The target is a DUF6932 family protein from Rhodobacterales, or possibly one domain of it: MIRIKFDYAPILAPGRHNVSKSEFTRLFVTGRGPRRLELNFSLHKLMLELEALGILCEVWVNGSFACEKQSPSDVDVVVVVWHEVFVSLSNAAKDFLYTLQVPEEKYDGCIDAFLCVEYPKDHELYEYDNPEDWAQTFGSENSDEWLKGFAVLEIGTQS

The starting design is a 77-residue minibinder: MSKAEKAREEFLDAIDKIVKKYGEENLEEIEKEVKERFGEEAADIARLYVEFSMAGYLEEFKKQMEKYDKDYEKAVQ

The two are predicted to dock like this:
Amino acid sequence: MIRIKFDYAPILAPGRHNVSKSEFTRLFVTGRGPRRLELNFSLHKLMLELEALGILCEVWVNGSFACEKQSPSDVDVVVVVWHEVFVSLSNAAKDFLYTLQVPEEKYDGCIDAFLCVEYPKDHELYEYDNPEDWAQTFGSENSDEWLKGFAVLEIGTQS
Amino acid sequence: MSKAEKAREEFLDAIDKIVKKYGEENLEEIEKEVKERFGEEAADIARLYVEFSMAGYLEEFKKQMEKYDKDYEKAVQ
């Protein structure tokens, strides 16, 4: 028996969508009610902390926030960090990333975040944690296989 | 009034003038000018300001900014 999960239409076509912070706000926040304003503020706090710690990464956004739901309860995110970047991080930055998955009151319950350390496909750790598994999860909302897009925000720049 | 509170008021006044210059619907132009004058973090804050302003929730924005400032002050202490 298939459980129907689609309560709300997706905002983005299936696949990965690289967006600026301005484009993200226009797509998911503008004119969409006060809950999304609150959630977006908390998401910006997360992004600012990642930037302050020097964590070059991507923030992937999925869940009801990426759908036409008016009042989502939280923002589902994955913080994707290239493995060579990850190993070079300070202990403070690594500690921050490791605590993303602990239940937190840091963002008033607004952010549901996971860490993904990205390895190349030929790396021995690729099979244990990789962005393709997260892309498949974020692209498939339910057992009906109704695929949806997810948003990608780039954090920091290499210079 | 503290030095930090005065700086925040002056910054928000500057943001408001830039918003009025371009109009609330022209977020990209607002963000570009704020980024050029005050940097990328300021542009992020300006984006948040505009969205709260357009929705009529500036009082809530001020509450969120006060909470943010307090969390930063504690981290520095």

The site is mostly helical. Target P34, L37, F41 and L48 offer nonpolar surface, alongside polar S22, T25, T30, N40 and H44 and charged K21, K45, E51 and D108. The binder faces it mainly with its third and fourth helices. All structures and outcomes here are computed, and nothing is measured at the bench. Each trial mutates the parent, meaning the best design so far, and is compared with it. Mutations always refer to the binder.

Would L48Y+K67R make the binder better? Probably not; it looks far worse. In the parent, binder L48 on helix 3 nestles against target N40, F41 and H44, while K67 on helix 4 forms a salt bridge with target D108. The variant cannot be placed reliably on the target. Arginine keeps the charge, so crowding by the larger tyrosine seems the likelier cause, though neither mutation is tested alone.

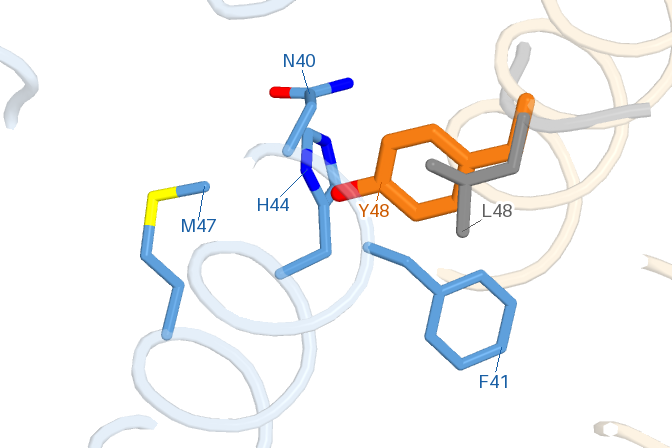
L48Y is overlaid on the parent's pose, with the old side chain gray, the new one orange, and target N40, F41, H44 and M47 blue. These views use one predicted model apiece and draw its polar contacts as dashes; only those that persist from model to model count as bonds in the text.

Will Y57I+M65W let the binder engage the target more strongly? No, far less strongly, by prediction. Both positions lie on helix 4, where Y57 covers target P34 and L37, and M65 meets target F41. No dependable binding arrangement emerges after the change. Isoleucine may lack the ring's reach, and tryptophan may be too bulky to replace flexible methionine.

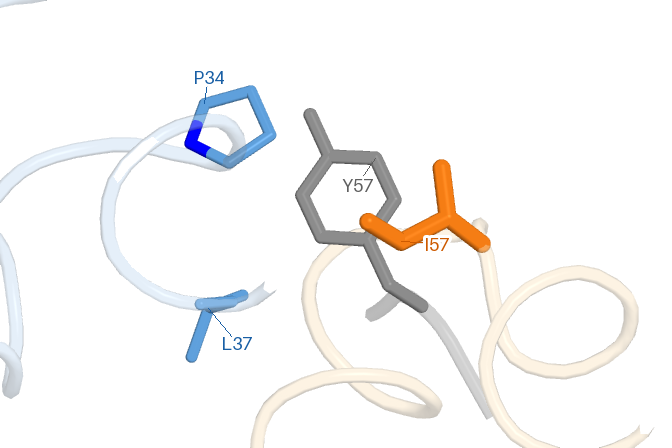
Y57I is shown beside target P34 and L37.

Is the D44L+Y57F variant a stronger binder than the parent? No, it is predicted to be much weaker, and its position on the target becomes uncertain. Binder D44 on helix 3 touches target H44 and pairs with target K21. Leucine removes a possible repulsion from target E51 but also gives up that salt bridge. This plausibly matters more than the hydroxyl lost at binder position 57.

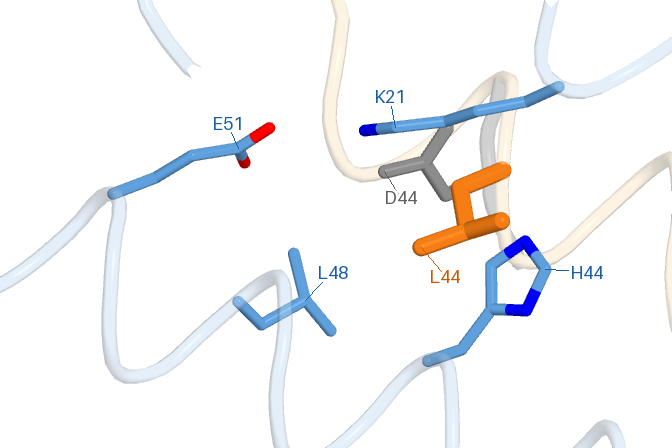
D44L is overlaid on the parent's pose near target K21, H44, L48 and E51.

Is E51K+Q64E positive, negative or null for affinity? Strongly negative, the prediction says, with no trustworthy complex to inspect. In the parent, binder E51 on helix 3 rests against target T25 and hydrogen-bonds to target T30, while Q64 on helix 4 touches target F41. Lysine cannot accept a hydrogen bond as glutamate does, and Q64E puts a negative charge beside an aromatic ring. Either could be costly.

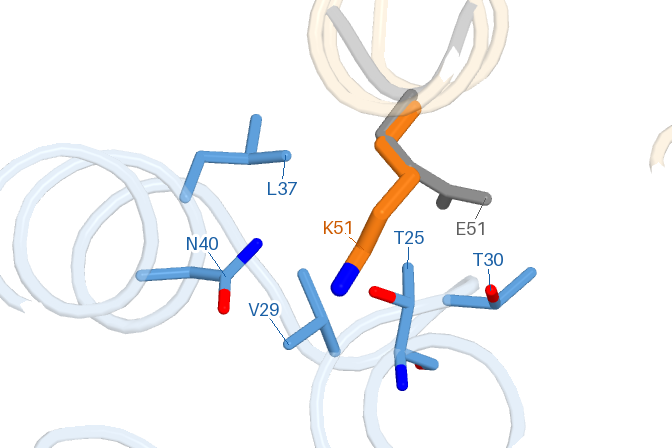
E51K is overlaid on the parent's pose among target T25, V29, T30, L37 and N40.

True or false: would E41R+E51D cost the binder some of its binding? True; the predicted loss is large. Binder E41 on helix 3 lies against target L48, and binder E51 reaches target T30. Aspartate may be too short to keep that hydrogen bond, while arginine brings bulk and a reversed charge. The variant's placement is too doubtful to check either idea.

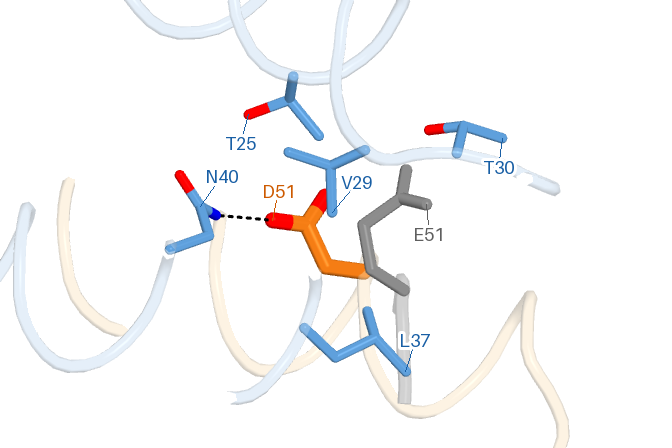
E51D is shown with target T25, V29, T30, L37 and N40.

Would R47K+Q64A improve the binder? Probably not; it looks much worse and finds no clear seat on the target. Binder R47 on helix 3 runs along target K21 and T25 and hydrogen-bonds to target H44. Lysine keeps the charge with different bonding geometry, while alanine removes most of the side chain that meets target F41. Their effects cannot be separated here.

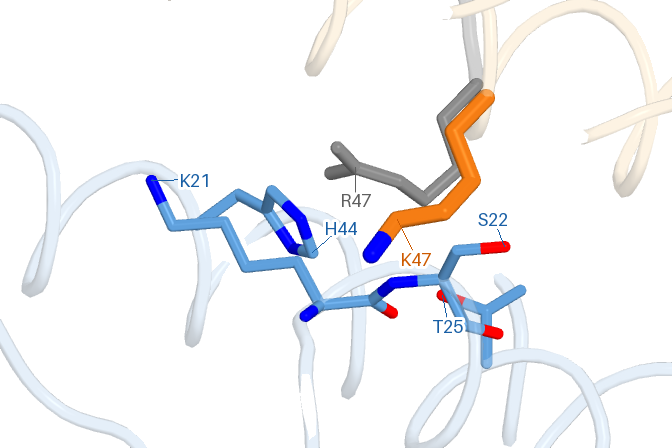
R47K is overlaid on the parent's pose beside target K21, S22, T25 and H44.

Will E31K+E41G give the binder a stronger hold? No, a far weaker one is expected, and the new contacts cannot be read reliably. In the parent, E31 on helix 2 hydrogen-bonds to target S22, and binder E41 touches target L48. Lysine may break that bond, and glycine, whose flexibility disfavors helices, may loosen helix 3.

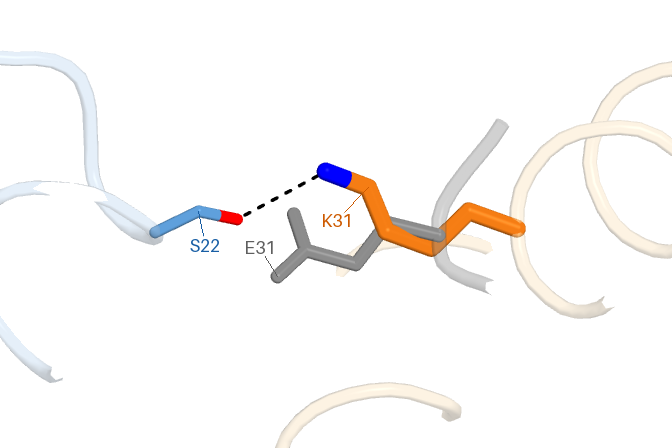
E31K is shown next to target S22.

Is the R47K+Y57E variant a stronger binder than the parent? No, it is computed to be far weaker, with no settled position on the target. Lysine again replaces the arginine beside target K21, T25 and H44, while glutamate replaces the ring covering target P34 and L37. A carboxylate is costly to bury against nonpolar side chains, which makes Y57E a reasonable suspect, although R47K may contribute.

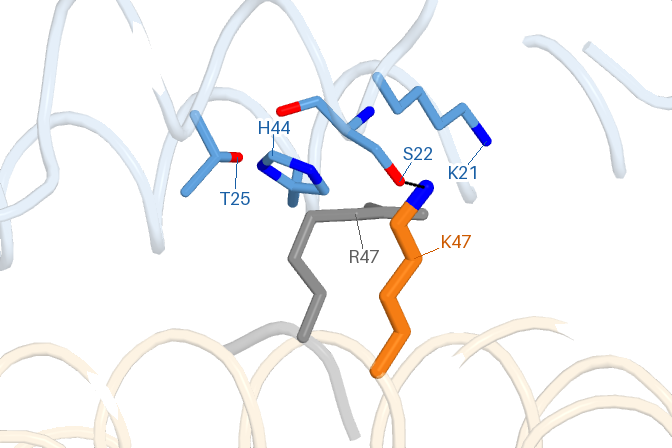
R47K is shown with target K21, S22, T25 and H44.

How does E41A+Q64L rate for affinity: positive, negative or null? Positive, according to the prediction. Binder L64 meets target F41 as glutamine does, but with a wholly nonpolar side chain that probably suits the ring better. Binder A41 only grazes target L48, yet it removes a charge from beside that leucine and favors a helix. Either mutation may supply the gain, and both pass into the new parent.

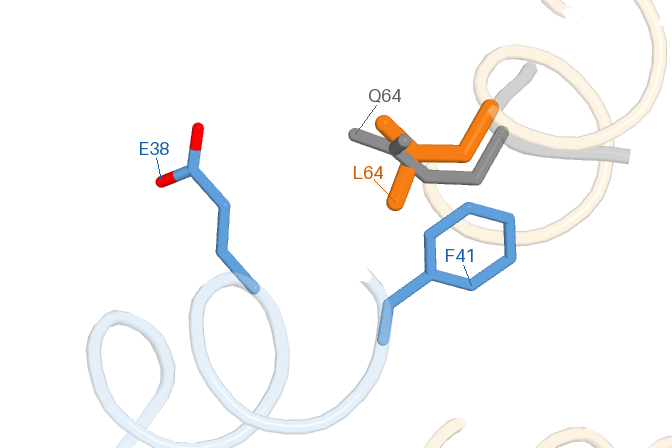
Q64L is shown near target E38 and F41.

Is it true that L48F+L64M would cost the binder some of its binding? True, and the modelled loss is severe enough to leave the docking in doubt. Binder L48 sits against target N40, F41 and H44, and binder L64 also meets that phenylalanine. Both replacements remain hydrophobic, which suggests that shape matters here. As with tyrosine, a ring at position 48 may not fit.

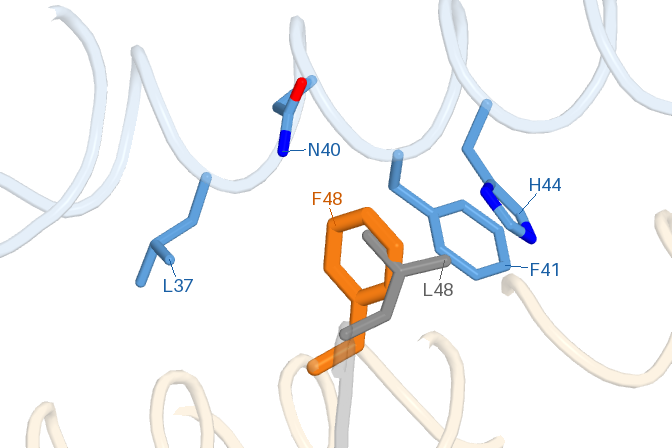
L48F is shown among target L37, N40, F41 and H44.

Would R47G+F52L make the binder better? Probably not; it looks far worse, and no credible complex results. In this parent, R47 lies along target K21 and T25 and hydrogen-bonds to target S22, while F52, also on helix 3, contacts target L37 and F41. Glycine removes a whole side chain and may destabilize the helix, and leucine may leave the nonpolar patch underfilled.

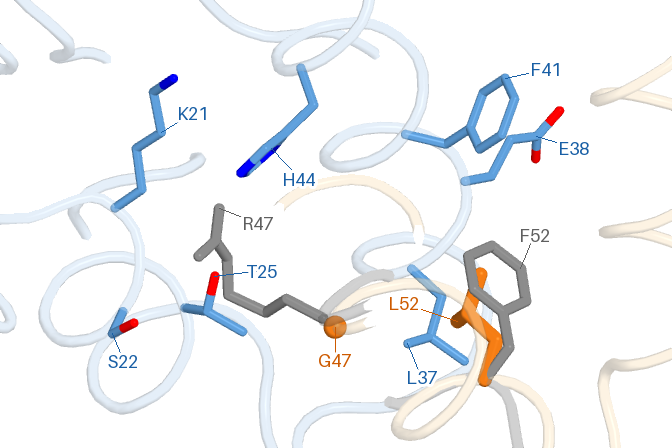
R47G+F52L is overlaid on the parent's pose with target K21, S22, T25, L37 and F41.

Will L48Q+L64A let the binder engage the target more strongly? No, much less strongly in the prediction, which cannot say with confidence where the binder sits. Both of the parent's leucines touch target F41. Glutamine brings an amide that needs hydrogen-bond partners, and alanine has little reach, so together they probably strip hydrophobic cover from that ring.

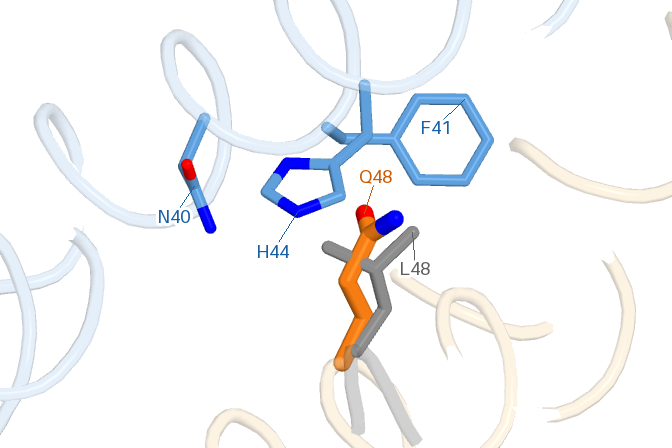
L48Q is overlaid on the parent's pose near target N40, F41 and H44.

Does the L48F+L64F variant bind more tightly than the parent? No, it is predicted to be far weaker. Two leucines that contact target F41 become rigid rings, and the bound arrangement turns uncertain. Aromatic side chains can stack favorably, but only with enough room and the proper angle, which may be lacking here.

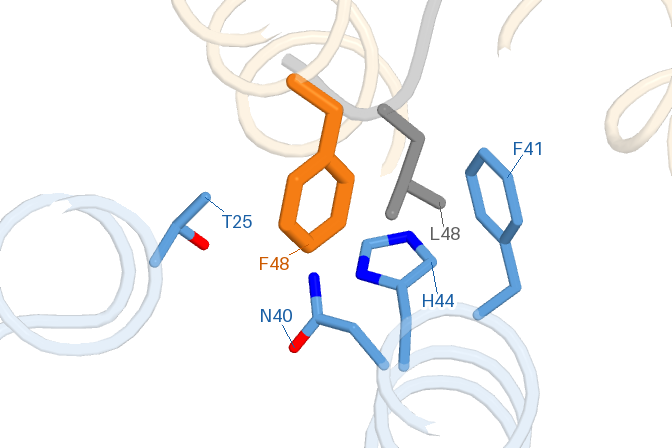
L48F is shown with target T25, N40, F41 and H44.

Is M54K+E66K positive, negative or null for predicted affinity? Positive, most likely. Neither M54 on helix 3 nor E66 on helix 4 touches the target consistently. Afterward, binder K54 just brushes target T30 and binder K66 still has no lasting partner, so the contacts do not explain the gain. The shift toward positive charge or a more polar surface might help. Both mutations join the parent.

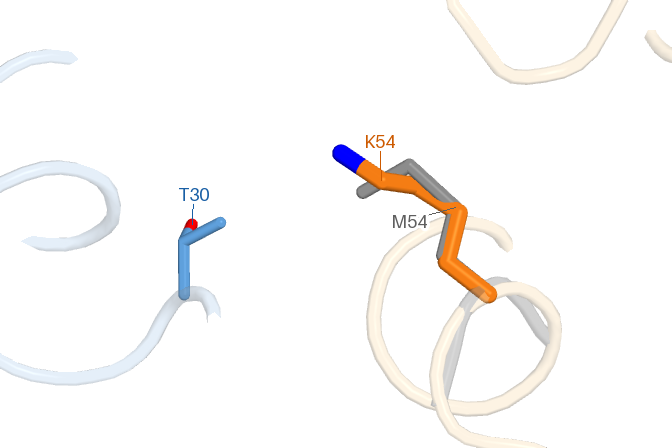
M54K is shown beside target T30.

True or false: would Y57D+L64A weaken binding? True; a large loss is predicted, leaving no reliable picture of the interface. A short, charged aspartate replaces the ring over target P34 and L37, and alanine replaces the leucine against target F41. Giving up two nonpolar contacts at once is a plausible cause.

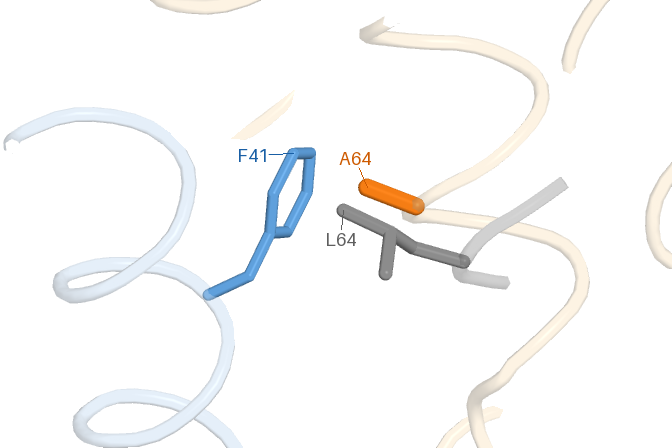
L64A is shown next to target F41.

Would Y68D+Y72T improve the binder? Probably not; it looks worse. In this parent, Y68 on helix 4 contacts target F41 and K45 and hydrogen-bonds to target D108. Aspartate keeps only target K45, now with a salt bridge, while binder position 72 makes no regular contact before or after. The new charge pair apparently fails to repay the lost ring contact and hydrogen bond, though Y72T could also unsettle the helix.

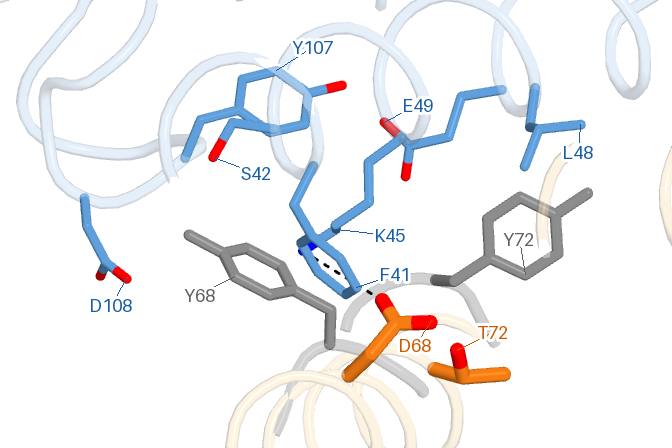
Y68D+Y72T is shown with target F41, K45, L48 and D108.

Will E40Q+Y68W let the binder engage the target more strongly? Yes, more strongly, as computed. Binder W68 gives up the hydrogen bond to target D108 but keeps target F41 and K45 and also reaches target L48. Position 40, on helix 3, has no persistent target contact in either form. The broader ring is the likelier source of the gain, though it is not tested alone. Both mutations are carried forward.

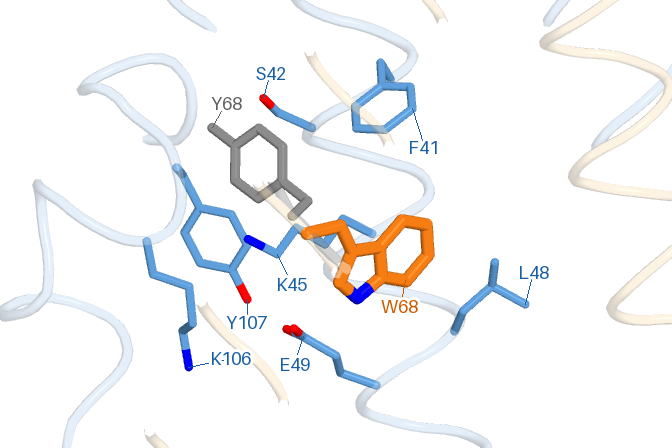
Y68W is shown with target F41, K45, L48 and E49.

Is the R47M+K62Y variant a stronger binder than the parent? No, it is predicted to be about equivalent. Binder R47 now lies against target K21, S22 and T25. Methionine holds none of these contacts, and binder E51 also stops resting against target T30. Position 62 on helix 4 stays out of regular contact. The contacts do not explain why these losses cost so little, and the parent is kept.

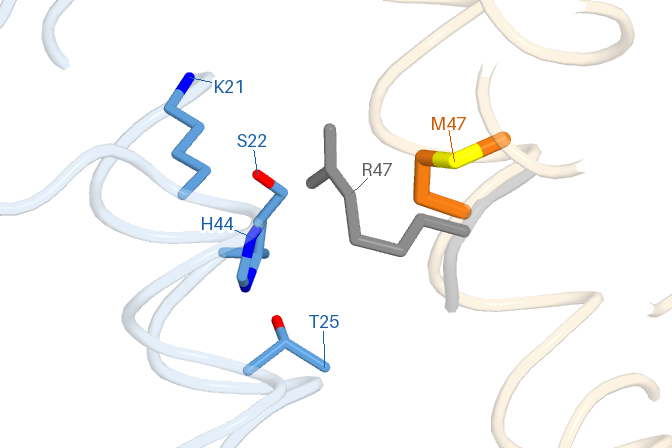
R47M is shown near target K21, S22, T25 and H44.

How does R47M+Y49F rate for predicted affinity? Null, most likely. Methionine again drops the arginine's contacts, and this time binder D44 loses its close packing against target K21. Position 49 on helix 3 has no consistent target partner with either ring. Two neutral results suggest that the arginine's contacts are dispensable in this parent, so the earlier losses with R47K and R47G may owe more to their companion mutations or to glycine's flexibility. Neither mutation is kept.

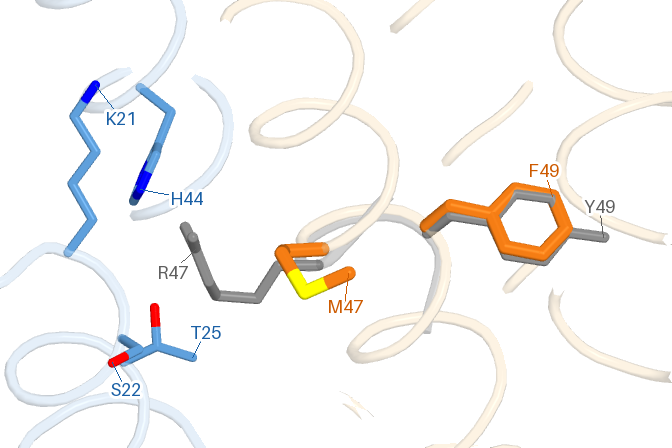
R47M+Y49F is shown with target K21, S22, T25 and H44.

The best design overall carries E40Q+E41A+M54K+Q64L+E66K+Y68W and is predicted to be far better than the start, with a confidently modelled interface: MSKAEKAREEFLDAIDKIVKKYGEENLEEIEKEVKERFGQAAADIARLYVEFSKAGYLEEFKKLMKKWDKDYEKAVQ

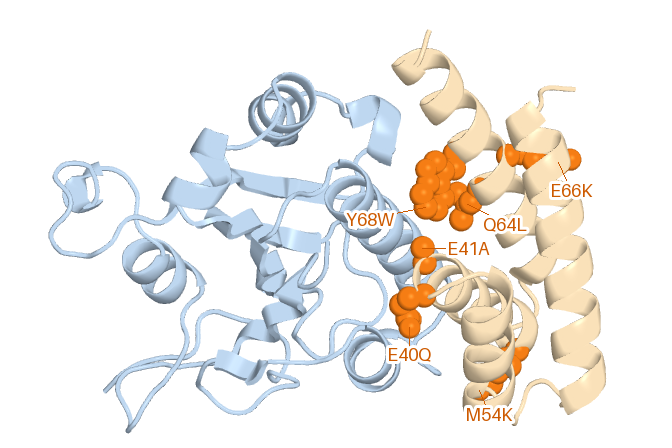
The final complex has the target in pale blue, the binder in pale orange, and side chains that differ from the start as orange spheres.

What does this target want from a binder? The predictions favor well-fitted nonpolar cover around target F41, supplied by binder L48, F52, F61, L64, M65 and W68. On one side, binder F52 meets target L37 and binder Y57 covers target P34 and L37. On the other, binder I45 and W68 reach target L48. The favored side chains are leucine at binder positions 48 and 64, aromatic rings at 52 and 57, and a broad ring at 68.

Around that core, the favored design keeps salt bridges from binder D44, K67 and D71 to target K21, D108 and K45 respectively, plus a hydrogen bond from binder E51 to target T30. Binder position 47 appears to tolerate methionine. The predictions disfavor variants with rings or glutamine at 48, acids at 57, 64 or 68, alanine at 64, glycine in helix 3, or replacements for binder D44 and E51. Because every trial changes two residues, each of these single-position preferences remains an inference.